# Mutating a minibinder against a ProQ/FINO family protein

An arginine projected from a helix of the target, a ProQ/FINO family protein from Brucellaceae, offering an 82-residue minibinder both a long stem to pack against and a positive tip to pair with. However believable, the structures and binding changes described here were all computed, and none was measured.

Target sequence: MNINSTIVSKPPVATEKDLRRCKAIESLLVQPLGVLPTEIGDPIRPVTIGFFQQVSPLLKPDASVTALRRAIGAYVHSKRYYLSCSQTDAMRHDLDGNPFEPVSETDRLNAEERLSASGQQTNIVPTSSIAPSPVSEAQSKRDLIRAALLGKSRS

Starting binder: NYYEFRKEAEEIIRKFAKKNKKRFPGVTEEFVEGMFLMYKERTMGFDDVANVTAEELLKDMEENAEELFEEYIEYLEEMAGQ

The predicted pose of the binder on its target:
Amino acid sequence: MNINSTIVSKPPVATEKDLRRCKAIESLLVQPLGVLPTEIGDPIRPVTIGFFQQVSPLLKPDASVTALRRAIGAYVHSKRYYLSCSQTDAMRHDLDGNPFEPVSETDRLNAEERLSASGQQTNIVPTSSIAPSPVSEAQSKRDLIRAALLGKSRS
Amino acid sequence: NYYEFRKEAEEIIRKFAKKNKKRFPGVTEEFVEGMFLMYKERTMGFDDVANVTAEELLKDMEENAEELFEEYIEYLEEMAGQ
């Protein structure tokens, strides 16, 4: 019954930045989490409500709870994580990566709002092709911002 | 108490920027505020019963300032690359 009508956009997949965030989480834990992507192209899956509470018992004895909060926060507030929550039939997954329950309409709409505010989501169903400047100009601007903020020294 | 936490957190950010001006020369008050708000969202946005204290968060900011600066700069770069 459920799939008789729509051609659904491909779910978001992990980029290098997403993997770094997930590795930062797992580096603090005594075991990996099946729900997290491990390679570029792995799907990004919404996690269960109370994810921090379910993960915190897995914290390494010498690791900081605050470090875990930051690492999880970086992932669940990332662009592609919000994209995963905004999908029409998005499901939350348990720690092993099994679908558990739908993302609520409230959380789906919040994810859409966060994507719109950042300007990271383009609604690809564009009503108009009056687009901003080409990416190459944006790339130059990014380079200038980075140079101004980071200087020339190596870190 | 929130105002005291924010004031101390922003001062940690300013002190790190000043000490590391060669690496981070363009830090404005707008940058300081934005970085604080990012940190707050990542560490204080989970459950309503979190037991983390302001002292613990301030210590975390001091110990991890470089990583936090890099993360916020990446965010700003993403905004500019729209």
């Amino acid at each position: 019954m459920n799939i008789n009508s729509t051609i659904v956009s491909k779910p978001p997949v992990a980029t290098e930045k997403d993997l770094r965030r997930c590795k930062a989480i797992e580096s603090l834990l005594v075991q990996p989490l099946g729900v997290l992507p491990t390679e570029i192209g792995d799907p990004i899956r919404p996690v269960t409500i109370g994810f921090f509470q379910q993960v915190s018992p897995l914290l390494k004895p010498d690791a900081s709870v605050t470090a875990l909060r930051r690492a999880i926060g970086a992932y669940v507030h990332s662009k592609r994580y919000y994209l995963s929550c905004s999908q029409t039939d998005a499901m939350r997954h348990d720690l092993d990566g099994n679908p558990f329950e739908p993302v609520s309409e409230t959380d789906r709409l919040n994810a859409e709002e966060r994507l719109s505010a950042s300007g990271q989501q383009t609604n690809i169903v564009p009503t108009s092709s009056i687009a901003p400047s080409p990416v190459s100009e944006a790339q130059s601007k990014r380079d200038l911002i980075r140079a101004a903020l980071l200087g020339k020294s190596r870190s | 108490n929130y105002y005291e936490f924010r004031k101390e957190a922003e001062e940690i950010i300013r002190k790190f920027a000043k000490k590391n001006k060669k690496r981070f020369p363009g830090v404005t008050e707008e940058f300081v505020e934005g970085m604080f708000l990012m940190y707050k969202e990542r560490t204080m946005g989970f459950d309503d019963v979190a037991n983390v204290t302001a002292e613990e968060l301030l210590k975390d900011m001091e110990e991890n300032a470089e990583e936090l600066f890099e993360e916020y700069i990446e965010y700003l770069e993403e905004m500019a690359g729209q």

That arginine, target R70, lay against binder Y39 and T43 and formed a salt bridge with binder D60. Four binder glutamates, E41, E74, E77 and E78, paired with other basic target residues. Each variant was built on the template, meaning the best design so far, and compared with it. Below, residues belong to the binder unless marked as the target's.

## E56Y, L68F and E70I

With E56Y, L68F and E70I, the binder was expected to bind far less tightly. All three positions, in helix 3, had only grazed the target. F68 now leaned on target R70, but the binder shifted, Y39 lost that arginine, and neither Y56 nor I70 found a lasting partner. The new ring may have competed with Y39.

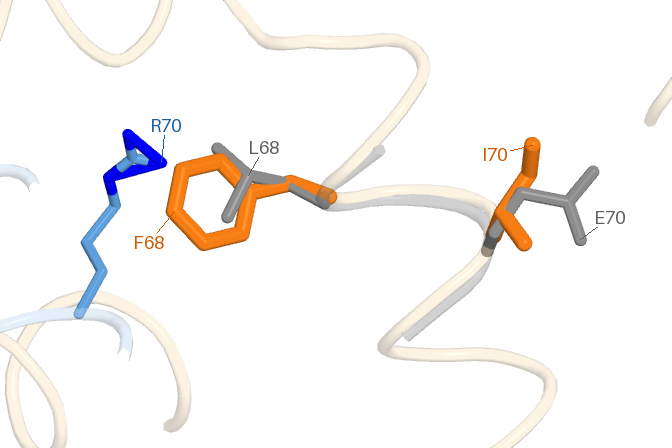
L68F and E70I with target R70, the old binder overlaid on the new pose, showing old side chains in gray, new ones in orange and target residues in blue. Here and below, any dashes link polar atoms that lie close in one sampled model; the text goes by what most predictions agree on, which may be fewer bonds.

## D60Q and E77L

Grafting D60Q and E77L onto the template greatly loosened its predicted grip. These helix 3 acids had paired with target R70 and R146, respectively, and neither replacement carried a charge. The variant could not be placed reliably on the target, so the lost bridges were only a plausible cause.

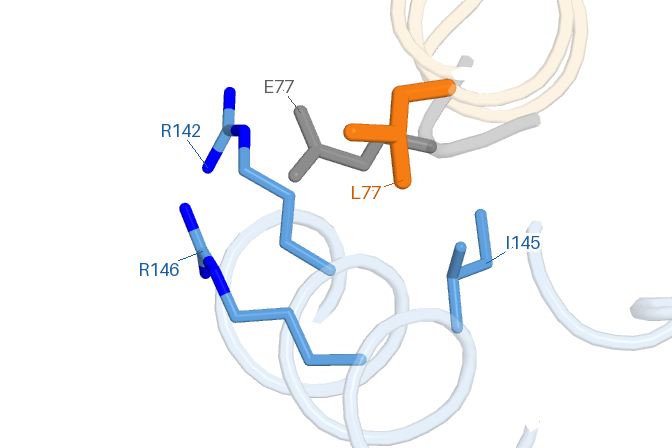
E77L with target R142, I145 and R146.

## E78A

Modelled binding dropped with E78A. The helix 3 glutamate had bridged target K17 and R21, whereas alanine merely brushed the lysine. This single mutation suggested that the basic patch favored a long, acidic side chain.

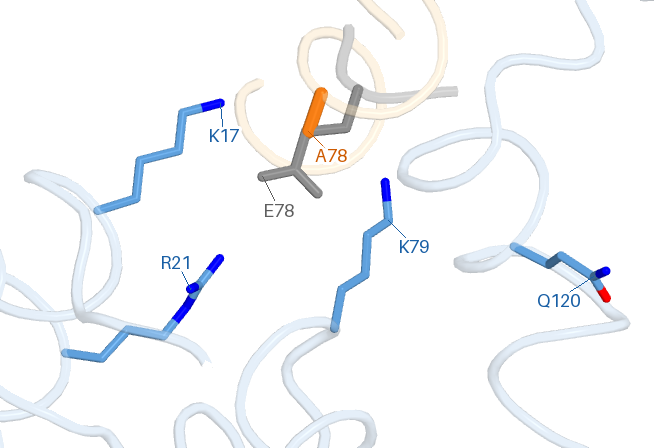
E78A with target K17, R21, K79 and Q120.

## E41G and R42Q

With E41G and R42Q, the binder appeared in the prediction to bind less tightly. In helix 2, E41 had rested on target H77 and paired with target R114. Glycine kept only a trace of the first contact, and the pose moved. Q42 still covered target G73 and A74, making position 41 the likelier source of the loss.

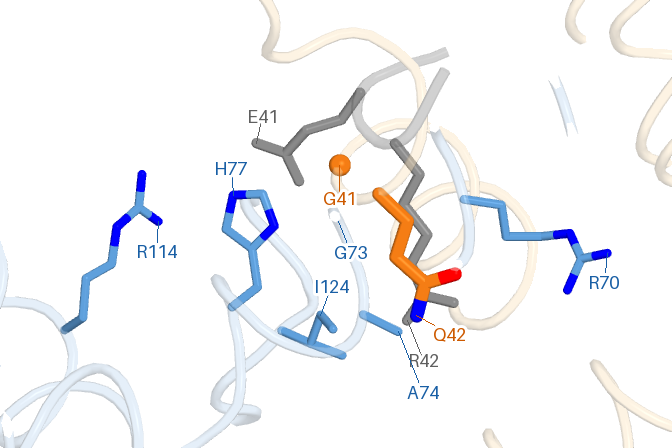
E41G and R42Q with target G73, A74, H77 and R114.

## E41S and T43V

The computed outcome of E41S and T43V was a loss of binding. In a shifted pose, V43 met target R70 as threonine had. S41 made a backbone hydrogen bond to target H77, which probably could not replace the salt bridge to target R114.

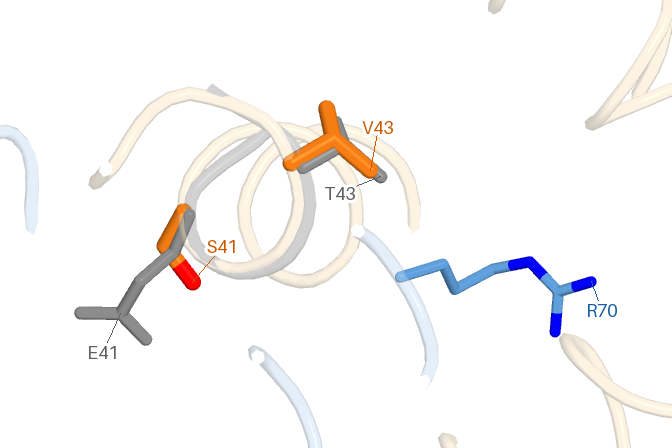
E41S and T43V with target R70, the old binder overlaid on the new pose.

## G26W, R42L and Q82S

The G26W, R42L and Q82S variant was predicted to bind less avidly than the template. L42 preserved the contacts with target G73 and A74. In the loops, W26 gave up glycine's faint touch on target A148 and L149, while position 82 stayed unengaged. The binder moved and I73 left target L149, but no single mutation could be blamed.

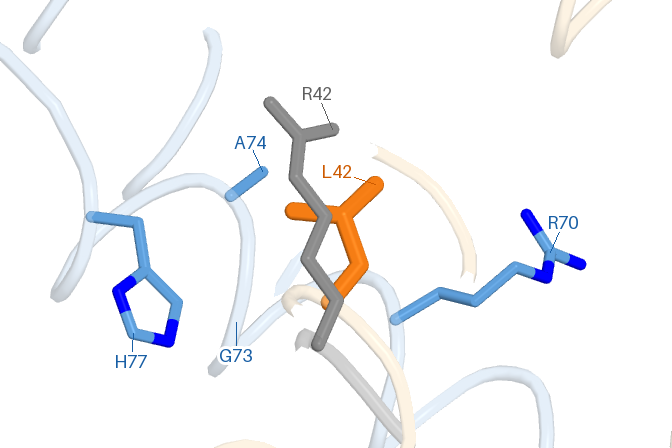
R42L with target R70, G73, A74 and H77.

## F46Q, E78Y and A80G

With F46Q, E78Y and A80G, weaker binding was expected. Loop residue F46 had nestled against target F52, R69 and I72; after a shift in pose, neither Q46 nor G80 in helix 3 held a stable contact. Y78 lay along target K17, R21 and K79 but could not form salt bridges, again suggesting that charge mattered there.

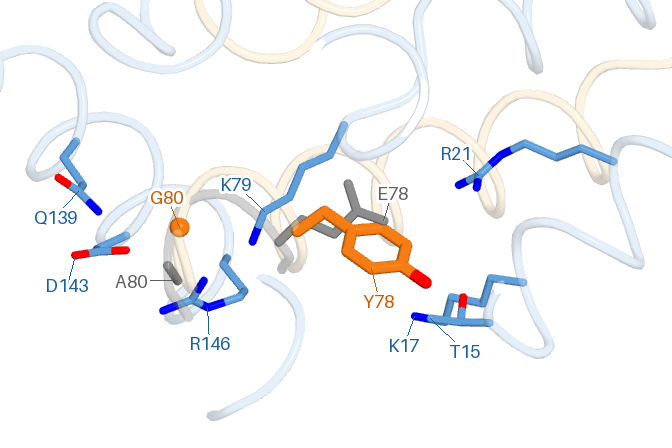
E78Y and A80G with target K17, R21, K79 and R146, the old binder overlaid on the new pose.

## R42H

Adding R42H to the template improved its predicted grip. Histidine kept the contacts with target G73 and A74 and also reached target H77, which arginine, glutamine and leucine had not done. Its compact, largely neutral ring probably fitted this helical surface better. R42H was carried forward.

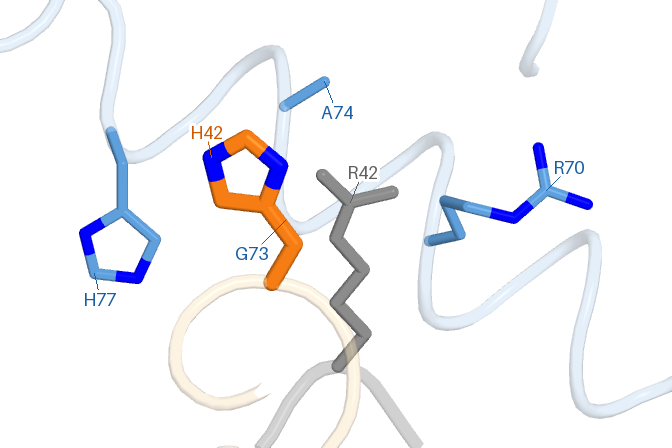
R42H with target R70, G73, A74 and H77.

## R23K, F46Q and A80Y

Modelled binding rose with R23K, F46Q and A80Y. The pose adjusted, and Y80 settled against target S118 and K141, where alanine had lacked a partner. K23, in helix 1, only skimmed target A148. F46 had already disengaged in this template, so replacing it probably cost little. The tyrosine seemed the likeliest contributor, though it was not tested alone, and all three mutations joined the template.

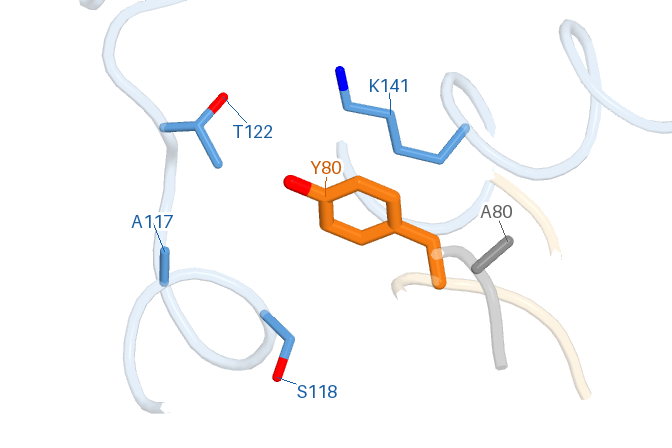
A80Y with target A117, S118, T122 and K141.

## E33F

With E33F, the modelled binder appeared to bind much less tightly. Neither side chain at this helix 2 position held on to the target, so direct contacts did not explain the result. The binder shifted, gaining contacts around target L149 and L150 while losing those with target F52, I145 and S118 made by D48, E77 and Y80.

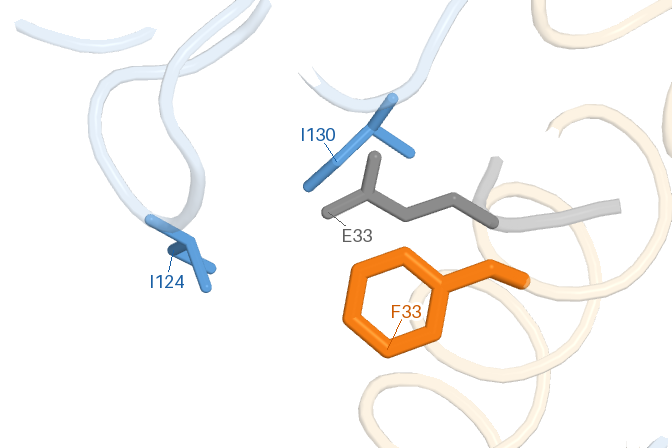
E33F with target I124 and I130.

## E77L

The predicted outcome of E77L was no real change in binding. In this template E77 lay against target I145 without its original salt bridge, and leucine made the same contact. The charge seemed dispensable in this pose, but the template kept E77.

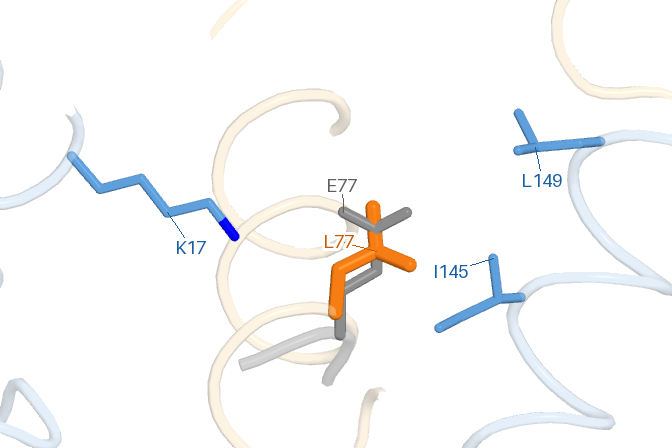
E77L with target K17, I145 and L149.

## Y80F

The Y80F variant was expected to bind about as well as the template. Phenylalanine stayed on target S118 and traded target K141 for Q121, while a shift cost a few contacts elsewhere. The hydroxyl therefore seemed unnecessary, although Y80 was retained.

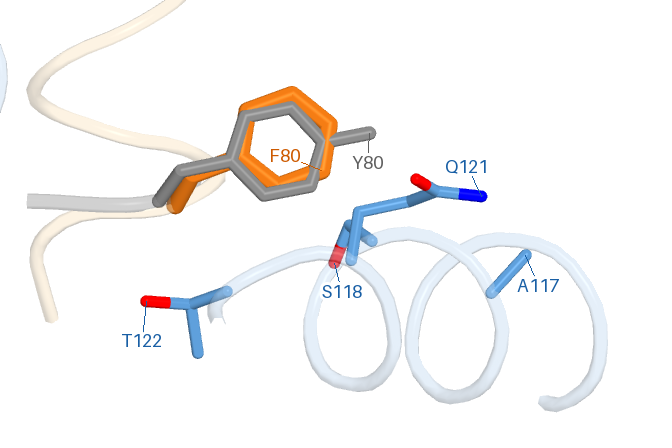
Y80F with target A117, S118, Q121 and T122, the old binder overlaid on the new pose.

## E30P and E41A

With E30P and E41A, the binder was predicted to bind less tightly. E30 had paired with target K141 and touched target L144, and proline did neither. A41 lost the bridge to target R114 and scarcely reached target H77. Removing two salt bridges from helix 2 plausibly explained both the loss and the accompanying shift.

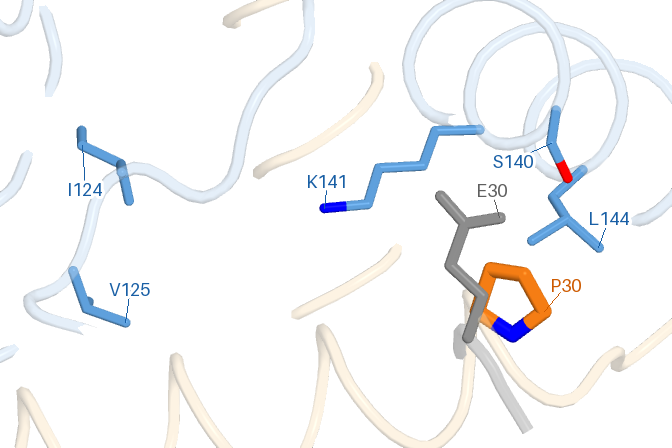
E30P with target S140, K141 and L144.

## L68H and E78Q

Introducing L68H and E78Q sharply loosened the template's computed grip. L68 had by now come to rest on target R70, a contact histidine did not keep. Q78 lost the salt bridge to target R21 and the packing against target K79. Any relief from removing an acid near target D18 was apparently outweighed.

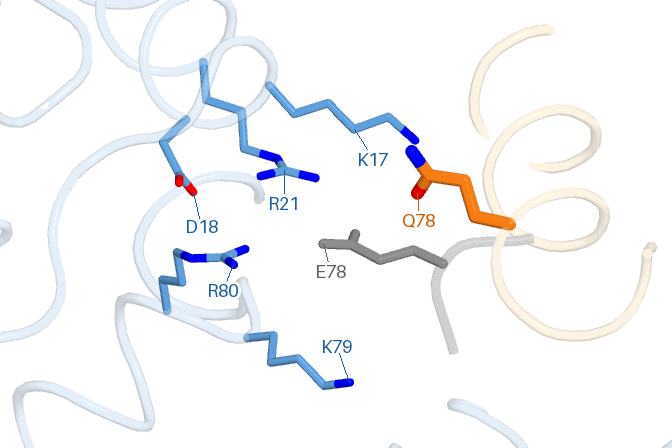
E78Q with target K17, D18, R21 and K79.

## L68I and E71V

Modelled binding rose with L68I and E71V. I68 stayed on target R70, and V71, also in helix 3, grazed target A74 as glutamate had. The clearer changes lay elsewhere: D60 gained packing on target R70, E74 bridged to target R21, and E78 hydrogen-bonded to the backbone of target K79, while contacts with target I145 and G151 lapsed. The two branched side chains may have helped reseat the binder, and both entered the template.

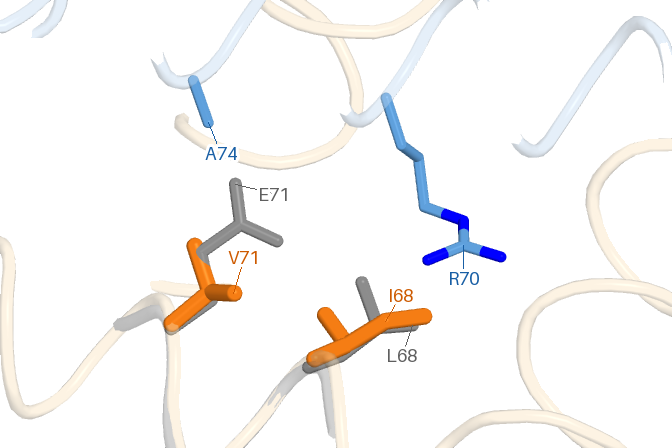
L68I and E71V with target R70 and A74, the old binder overlaid on the new pose.

## R6H, G45A and I68Y

With R6H, G45A and I68Y, predicted binding appeared far weaker. Position 6, in helix 1, remained unengaged and Y68 still met target R70, but the binder adopted a different pose. Loop position 45 now brushed target D107 instead of target K152 and S153. A bulky ring at 68 or a stiffer loop could have been responsible.

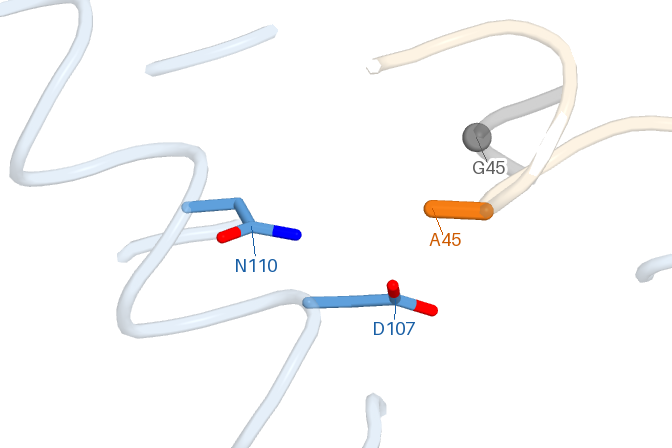
G45A with target D107 and N110, the old binder overlaid on the new pose.

## The final design

The best design carried R23K, R42H, F46Q, L68I, E71V and A80Y. It was predicted to bind far better than the starting binder, through a confidently modelled interface.

Final binder: NYYEFRKEAEEIIRKFAKKNKKKFPGVTEEFVEGMFLMYKEHTMGQDDVANVTAEELLKDMEENAEEIFEVYIEYLEEMYGQ

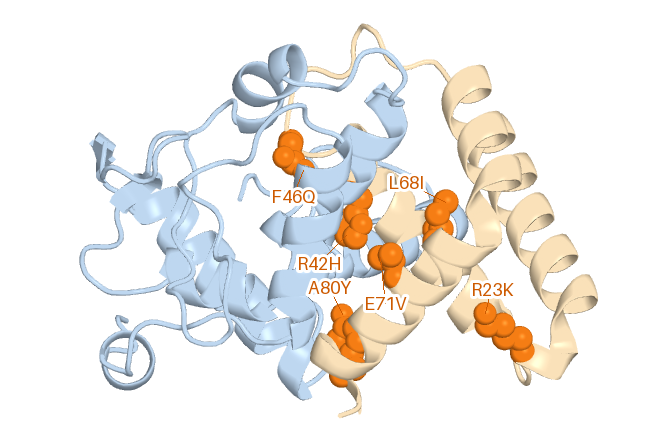
The final complex, with the target pale blue, the binder pale orange and side chains that differ from the start as orange spheres.

## What the predictions favored

The predictions favored surrounding target R70 with both packing and charge: Y39, T43, N64 and I68 lay against it, while D60 and E67 supplied salt bridges. Position 68 seemed to prefer an aliphatic side chain. Acids were also favored at 41, facing target R114, and at 78, which joined E74 at the basic patch of target K17, R20 and R21. Histidine suited position 42, against target G73, A74 and H77, and either tyrosine or phenylalanine served at 80, near target S118.

The predictions argued against phenylalanine at 33 and against removing the acid at 78. Variants that removed the acid at 41 or 60, or placed a ring at 68, also consistently lost predicted binding, although those mutations always came with others.